**Client:** A helix glutamate on HypA, the bacterial hydrogenase maturation factor, meets charged, aromatic and aliphatic side chains of my nanobody. I want to compare variants around that site.

Target: MHESSIARQLLSAALDRAAAEGATRVVSVRGWVAEAEALSPESLSLHFAAHARGTPAEGARLDLRLHRVEARCLSCGATYAPDHHVVLCPRCGGDQATLLGRLGLGLDAMEVE

Starting nanobody: EVQLVESGGGLVQPGGSLRLSCAASGFTFSDYYMSWVRQAPGKGLEWIGRINTGGSTYYNPSLKSLVTISRDNSKNTLYLQMNSLRAEDTATYYCAKIDYKYTGDRLKITVDYWGQGTTVTVSS

Predicted structure:
Amino acid sequence: MHESSIARQLLSAALDRAAAEGATRVVSVRGWVAEAEALSPESLSLHFAAHARGTPAEGARLDLRLHRVEARCLSCGATYAPDHHVVLCPRCGGDQATLLGRLGLGLDAMEVE
Amino acid sequence: EVQLVESGGGLVQPGGSLRLSCAASGFTFSDYYMSWVRQAPGKGLEWIGRINTGGSTYYNPSLKSLVTISRDNSKNTLYLQMNSLRAEDTATYYCAKIDYKYTGDRLKITVDYWGQGTTVTVSS
Repeated sequence: MHESSIARQLLSAALDRAAAEGATRVVSVRGWVAEAEALSPESLSLHFAAHARGTPAEGARLDLRLHRVEARCLSCGATYAPDHHVVLCPRCGGDQATLLGRLGLGLDAMEVE
Repeated sequence: EVQLVESGGGLVQPGGSLRLSCAASGFTFSDYYMSWVRQAPGKGLEWIGRINTGGSTYYNPSLKSLVTISRDNSKNTLYLQMNSLRAEDTATYYCAKIDYKYTGDRLKITVDYWGQGTTVTVSS
């Protein structure tokens, strides 16, 4: 589901970068995910391993820094972490907010052979 | 400390061109490979290309005909020229400082720092 899509994106980025360097194997991937929904590291690892089967990244170690994106309520100014993409201010109940920081994912490092 | 500041984004029509800039500070710019990456809404990062210290480039094959990366070491500035822009080129574009480290037969690739990005919207 959500973790499967994230894992596929991370794998695709790693494979693209390995190909650009002429590498034949991905040994490890370090990255980050900033998402408004809480993520399961176990689920991410399982999806990554499943997608990697039969690719140069099969068996690669995955090290992810996970964090929640924060929101600022437009009604009262409170900063909070939305749950499951639900924008609902815990202080005032406001349903409009500005997200703080960058949603998404990226690679910090990888080892290839 | 290291800072990378992207600029030059905005709204452009399909078929148009745009030049993005990345101002670097806090390190010896001329000593490092640099890269451009992008992230379309709801998508992962897509690598665009890299440029070595002497100005030689290597591009993602799917983007090679659309982009040109250049650098001006005297101005500590990295550039991305984009031509023939399409709706799918709508993304936030980031520059990155790259470190390569070889140990035996392994290559460790580290993206040492990312800027905050500049947003390009391709829409009529």

**Consultant:** That is target Glu21, numbering each chain sequentially, with no antibody scheme. Beside it, the binder's CDR3 loop pairs backbone to backbone with a target strand at Asp108, Met110 and Val112. Every structure and binding effect here is computed, not measured. Each mutant is built on and compared with the best design so far, the template.

**Client:** Binder Asp105 sits near the like-charged target Glu113. How would binding shift with Asp105Thr?

**Consultant:** It is predicted to strengthen, so this becomes the template. Threonine only grazes target Val112 and Glu113, which suggests that the gain comes from removing repulsion.

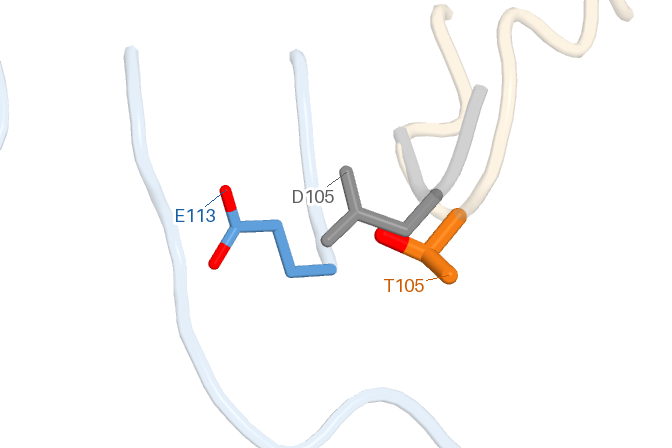
Asp105Thr beside target Glu113, with the old side chain gray, the new one orange and target residues blue. Throughout, dashed lines are the polar contacts of just the one model drawn; the description keeps to bonds found in a majority of the models.

**Client:** Binder Arg106 lies against target Val27 and forms a salt bridge with Glu113, but is near Arg25. Is Arg106Phe worth synthesizing, judging by predicted affinity?

**Consultant:** No, it is predicted to bind far worse. No reliable bound arrangement emerges. Losing the salt bridge likely costs more than escaping target Arg25 saves.

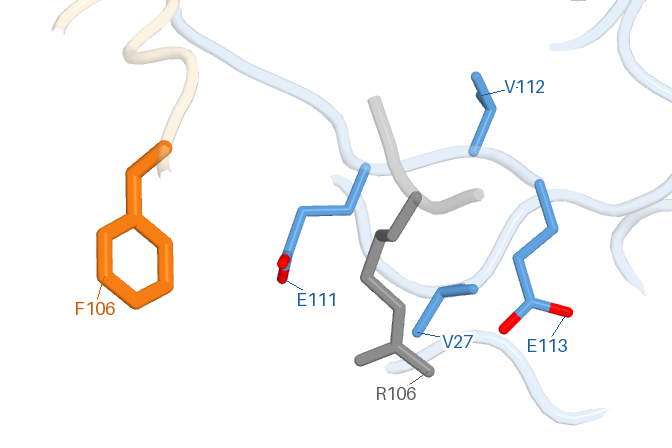
Arg106Phe laid onto the template's pose, with target Val27, Glu111, Val112 and Glu113.

**Client:** Binder Leu107 touches target Glu21 and Val112, and binder Thr110 touches target Ala109. What happens with Leu107Ile plus Thr110Phe?

**Consultant:** Binding is expected to deteriorate. The complex is too uncertain to show new contacts, and this pair cannot tell us which substitution is responsible.

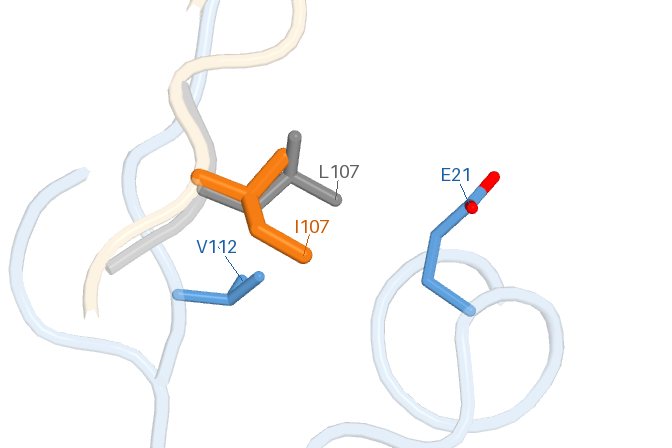
Leu107Ile with target Glu21 and Val112.

**Client:** Binder Thr103, in CDR3, has no consistent target contact. How would Thr103Pro shift binding?

**Consultant:** It is predicted to weaken greatly, with no dependable placement on the target. Contacts don't explain this; proline may restrict the backbone in a way the loop cannot accommodate.

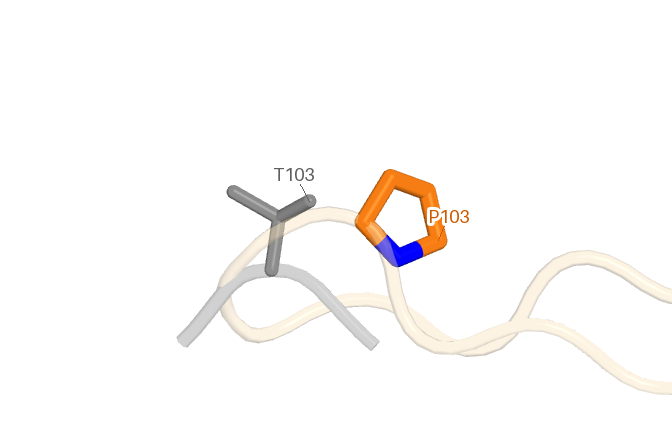
Thr103Pro, with no target residue close enough to draw.

**Client:** Is Leu107Asp worth making, replacing the binder leucine that rests on target Glu21 and Val112?

**Consultant:** No, it is expected to bind far worse. Its pose is unresolved, but aspartate would put a negative charge beside target Glu21 and remove hydrophobic cover from Val112.

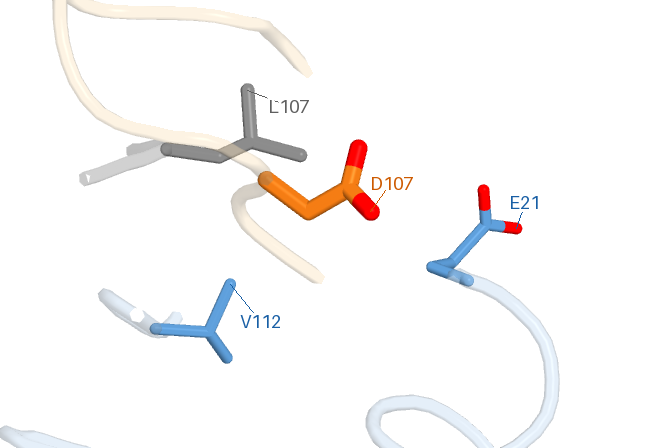
Leu107Asp with target Glu21 and Val112.

**Client:** What happens at those same contacts when the binder carries Leu107Lys?

**Consultant:** Predicted binding stays about level, and the template keeps leucine. Lysine retains the target Val112 contacts, forms a salt bridge with Glu21 and hydrogen-bonds to that glutamate's backbone. However, binder Arg50 loses its own bridge to Glu21, and binder Ile109 loses its packing on target Met110. The gains and losses may cancel.

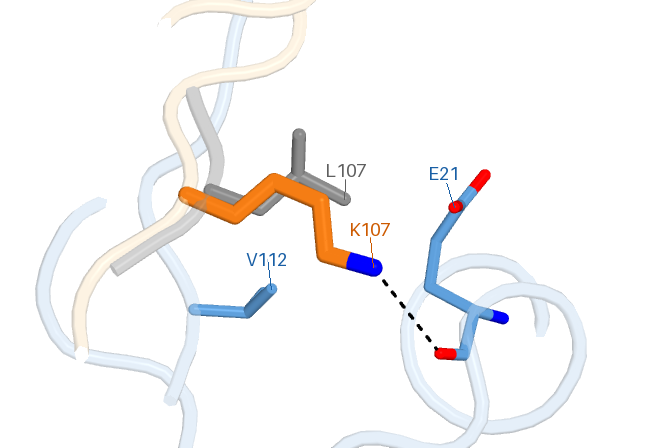
Leu107Lys with target Glu21 and Val112.

**Client:** Binder Ile109 nestles against target Arg17, Glu21 and Met110, while binder Thr110 meets target Ala109. How would Ile109Leu with Thr110Leu shift binding?

**Consultant:** It is expected to weaken sharply, leaving no trustworthy pose. Both original residues branch at the beta carbon, which favors an extended strand, so the leucines may unsettle the backbone pairing. Their separate effects are unknown.

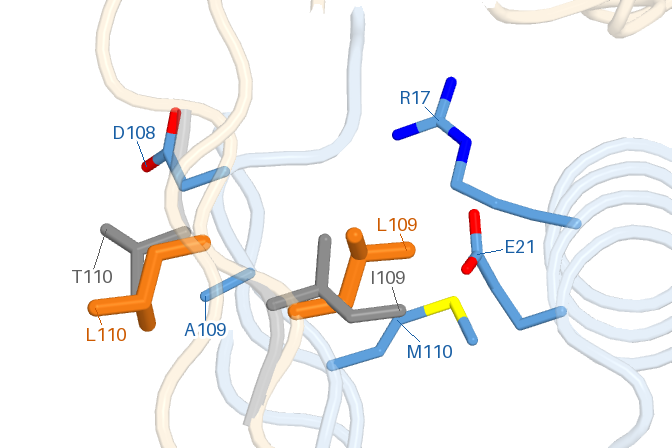
Ile109Leu and Thr110Leu with target Arg17, Glu21, Asp108, Ala109 and Met110.

**Client:** Binder Val111 touches target Asp108 and pairs with its backbone. Is Val111Phe worth synthesizing?

**Consultant:** Yes, it is predicted to bind more tightly, and it becomes the template. Phenylalanine keeps the backbone bond and spreads across target Arg17, Leu107, Asp108, Ala109 and Met110, plausibly burying more surface between helix and strand. Binder Tyr94 gains a hydrogen bond to target Arg102 as binder Gly115 loses one, and binder Thr110 eases off target Ala109.

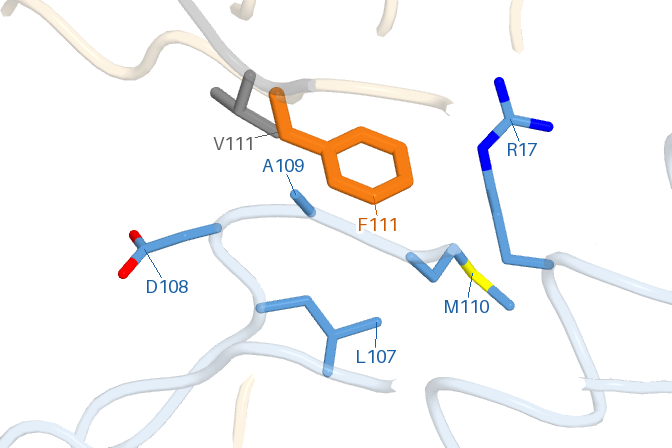
Val111Phe with target Arg17, Leu107, Asp108, Ala109 and Met110.

**Client:** Binder Tyr100 lies against target Glu21 and hydrogen-bonds to it; binder Leu107 now rests on target Val112. What happens with Tyr100Gln plus Leu107Ile?

**Consultant:** Modelled binding deteriorates. Glutamine keeps the hydrogen bond but loses the ring's packing, while isoleucine keeps the Val112 contacts. Less cover over target Glu21 may matter, though either substitution could be responsible.

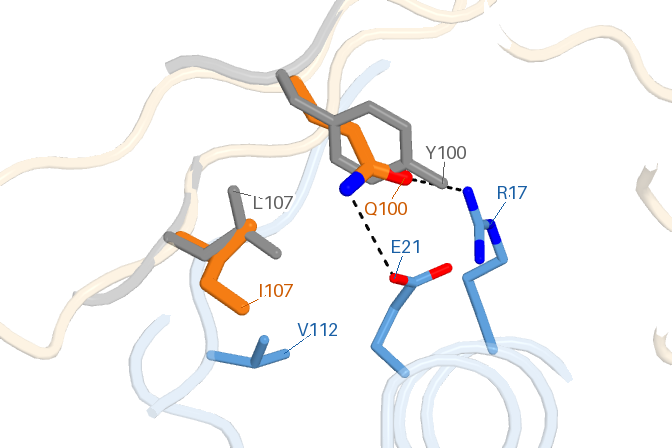
Tyr100Gln and Leu107Ile with target Arg17, Glu21 and Val112.

**Client:** With binder Tyr100 on target Glu21 and binder Thr110 just brushing target Asp108 and Ala109, how would Tyr100Arg plus Thr110Trp shift binding?

**Consultant:** It is expected to strengthen, and both enter the template. Arginine lies along target Glu21 and forms a salt bridge with it, while tryptophan covers target Ala109. Binder Arg50 also gains a hydrogen bond to target Ala20's backbone, and binder Leu107 regains Glu21. Charge pairing is a plausible reason, but this mutant doesn't isolate it.

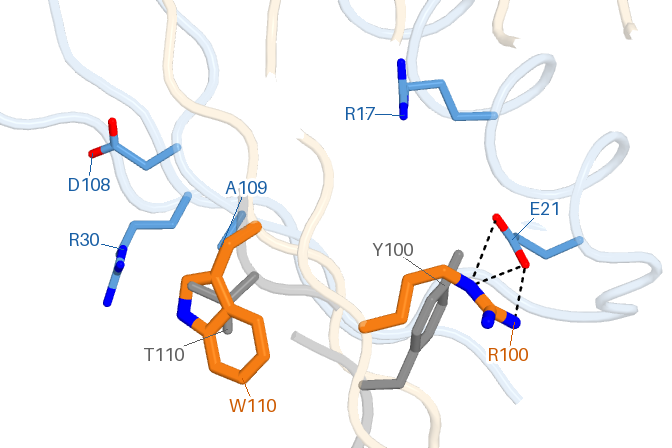
Tyr100Arg and Thr110Trp with target Arg17, Glu21, Arg30, Asp108 and Ala109.

**Client:** Binder Tyr58, in CDR2, covers target Ala19 and Ala20, and binder Leu107 touches target Glu21 and Val112. Is Tyr58Lys with Leu107Ile worth making?

**Consultant:** No, its predicted affinity is lower. Lysine reaches only Ala20 and isoleucine only Val112. Thinner packing on the target helix may outweigh a new salt bridge from binder Arg106 to target Glu111.

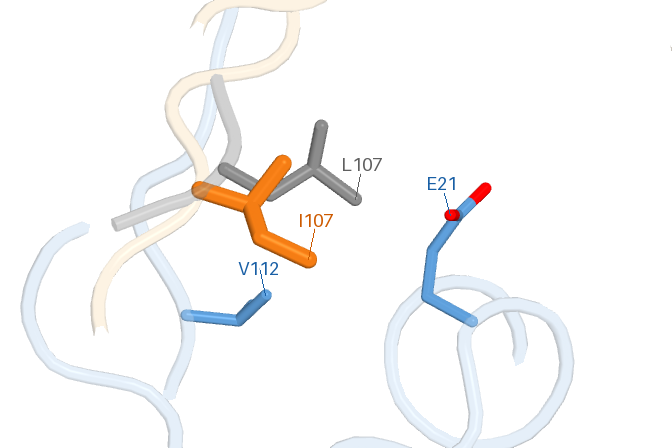
Leu107Ile with target Glu21 and Val112.

**Client:** Binder Arg100 pairs with target Glu21, and binder Phe111 contacts target Arg17, Leu107, Ala109 and Met110. What happens with Arg100Gln plus Phe111Val?

**Consultant:** Computed binding deteriorates severely, and no convincing complex appears. The mutant gives up a charge pair and a broad aromatic contact together, so I can't assign the loss to either.

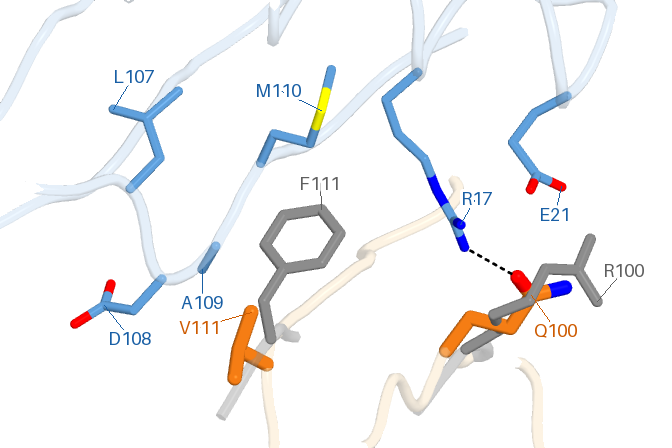
Arg100Gln and Phe111Val with target Arg17, Glu21, Leu107, Asp108, Ala109 and Met110.

**Client:** Binder Arg100 and Leu107 both touch target Glu21, the leucine also meeting Val112. How would Arg100Gln with Leu107Ile shift binding?

**Consultant:** It is predicted to weaken greatly. There is no reliable pose to inspect, but disturbing both contacts may loosen the hold on the target helix.

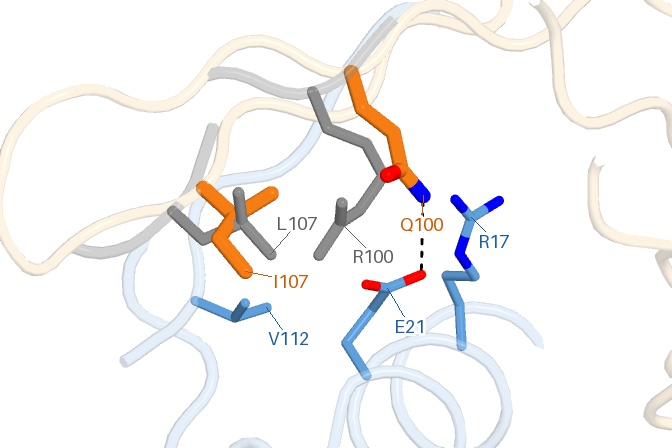
Arg100Gln and Leu107Ile with target Arg17, Glu21 and Val112.

**Client:** Binder Tyr33, in CDR1, grazes target Glu21. Binder Lys108 leans on target Glu111, near Arg30. Is Tyr33Asp plus Lys108Pro worth synthesizing?

**Consultant:** No, it is expected to bind far worse, and its placement is uncertain. Aspartate could repel target Glu21, and proline could distort the paired stretch of CDR3. Either might suffice.

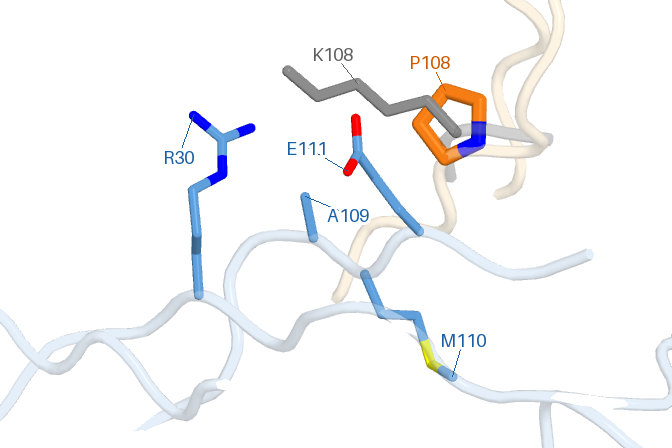
Lys108Pro with target Arg30, Ala109, Met110 and Glu111.

**Client:** What happens with Leu107Ile alone, where the binder leucine spans target Glu21 and Val112?

**Consultant:** Binding is predicted to deteriorate. Isoleucine preserves the packing and backbone bond with Val112 but loses Glu21. Branching nearer the backbone seems to cost the reach that leucine and lysine both have. This may have contributed to the paired mutants containing it.

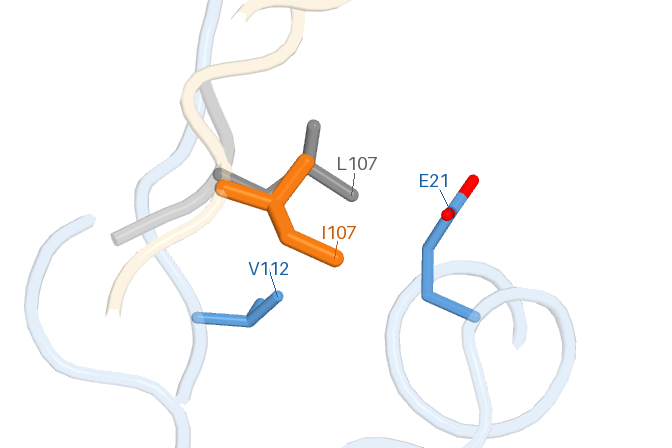
Leu107Ile with target Glu21 and Val112.

**Client:** Binder Lys108 touches target Glu111 but sits near the positive target Arg30. How would Lys108Ala shift binding?

**Consultant:** It is not expected to shift, so lysine stays. Alanine only skims target Met110 and Glu111, while binder Arg106 gains packing on target Glu113. Relief from repulsion may offset the lost contact.

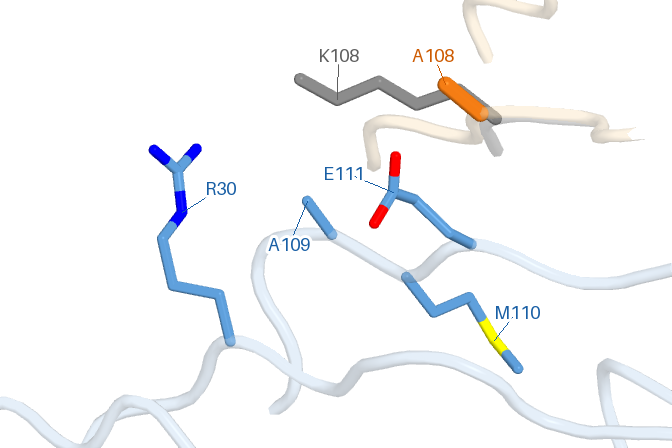
Lys108Ala with target Arg30, Ala109, Met110 and Glu111.

**Client:** Binder Trp110 covers target Ala109, and binder Phe111 meets target Arg17, Leu107, Ala109 and Met110. Is Trp110Thr plus Phe111Val worth making?

**Consultant:** Yes, its predicted affinity is higher, and the template takes back both starting residues. Threonine brushes target Asp108 and Ala109; valine touches Asp108 and keeps the backbone bond. These reduced contacts don't explain the gain. Perhaps two beta-branched residues suit the strand once binder Arg100 is present. Phenylalanine was favored alongside binder Tyr100 and Thr110, so its value may depend on its neighbors.

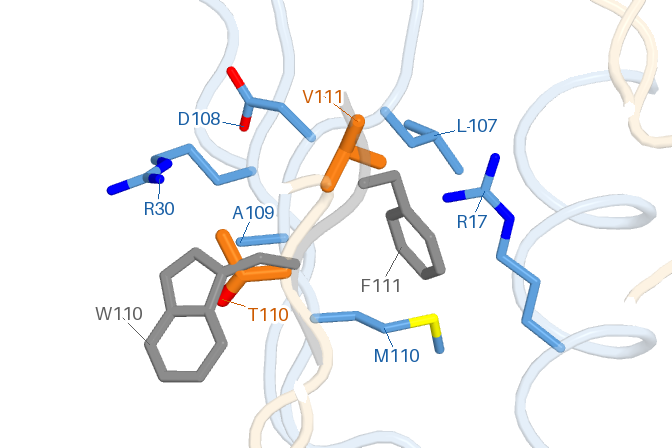
Trp110Thr and Phe111Val with target Arg17, Arg30, Leu107, Asp108, Ala109 and Met110.

**Client:** Binder Thr105 grazes target Val112 and Glu113, and binder Ile109 sits against target Glu21 and Met110. What happens with Thr105Ile plus Ile109Leu?

**Consultant:** Modelled binding deteriorates greatly, with no credible pose. Both mutants containing Ile109Leu fare badly, hinting that isoleucine's shape matters there, but neither isolates that substitution.

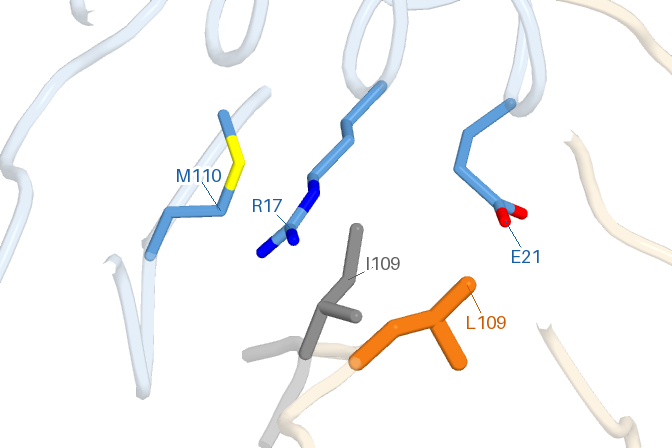
Ile109Leu laid onto the template's pose, with target Arg17, Glu21 and Met110.

**Client:** Which design ranks highest overall?

**Consultant:** The current template, which differs from the start only by Asp105Thr and Tyr100Arg. It is predicted to bind far better than the start, with moderate confidence in the modelled interface. Since it also outranks Asp105Thr alone, the arginine earns credit of its own.

Its sequence: EVQLVESGGGLVQPGGSLRLSCAASGFTFSDYYMSWVRQAPGKGLEWIGRINTGGSTYYNPSLKSLVTISRDNSKNTLYLQMNSLRAEDTATYYCAKIDRKYTGTRLKITVDYWGQGTTVTVSS

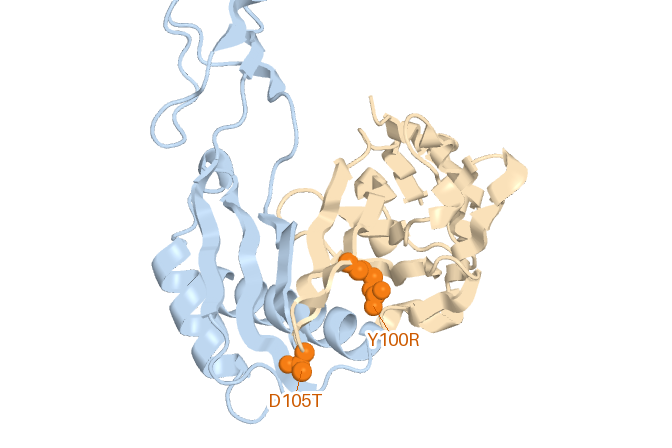
The whole final complex, target pale blue and binder pale orange, with the Tyr100Arg and Asp105Thr side chains as orange spheres.

**Client:** So what does this target want from a binder?

**Consultant:** The predictions favor a CDR3 strand whose residues 107, 109 and 111 pair with the backbone of target Val112, Met110 and Asp108. Around target Glu21, they favor positive charge and close packing, supplied by binder Arg100, Leu107 and probably Ile109. Lysine is tolerated at binder 107. Near target Glu113, they favor a neutral threonine at binder 105 and a salt-bridging arginine at 106. Binder Trp47, Arg50 and Tyr58 cover the target helix, and binder Tyr94 and Trp114 meet target Arg102, though their individual contributions are untested.

Binder 108 accepts lysine or alanine. At binder 110 and 111, threonine and valine outrank the aromatic pair when Arg100 is present, despite touching less of the target. In the binder, the predictions argue against aspartate at 105 or 107, isoleucine at 107, phenylalanine at 106 and proline at 103. Glutamine at 100, proline at 108 and leucine at 109 also look risky, on evidence from paired substitutions only.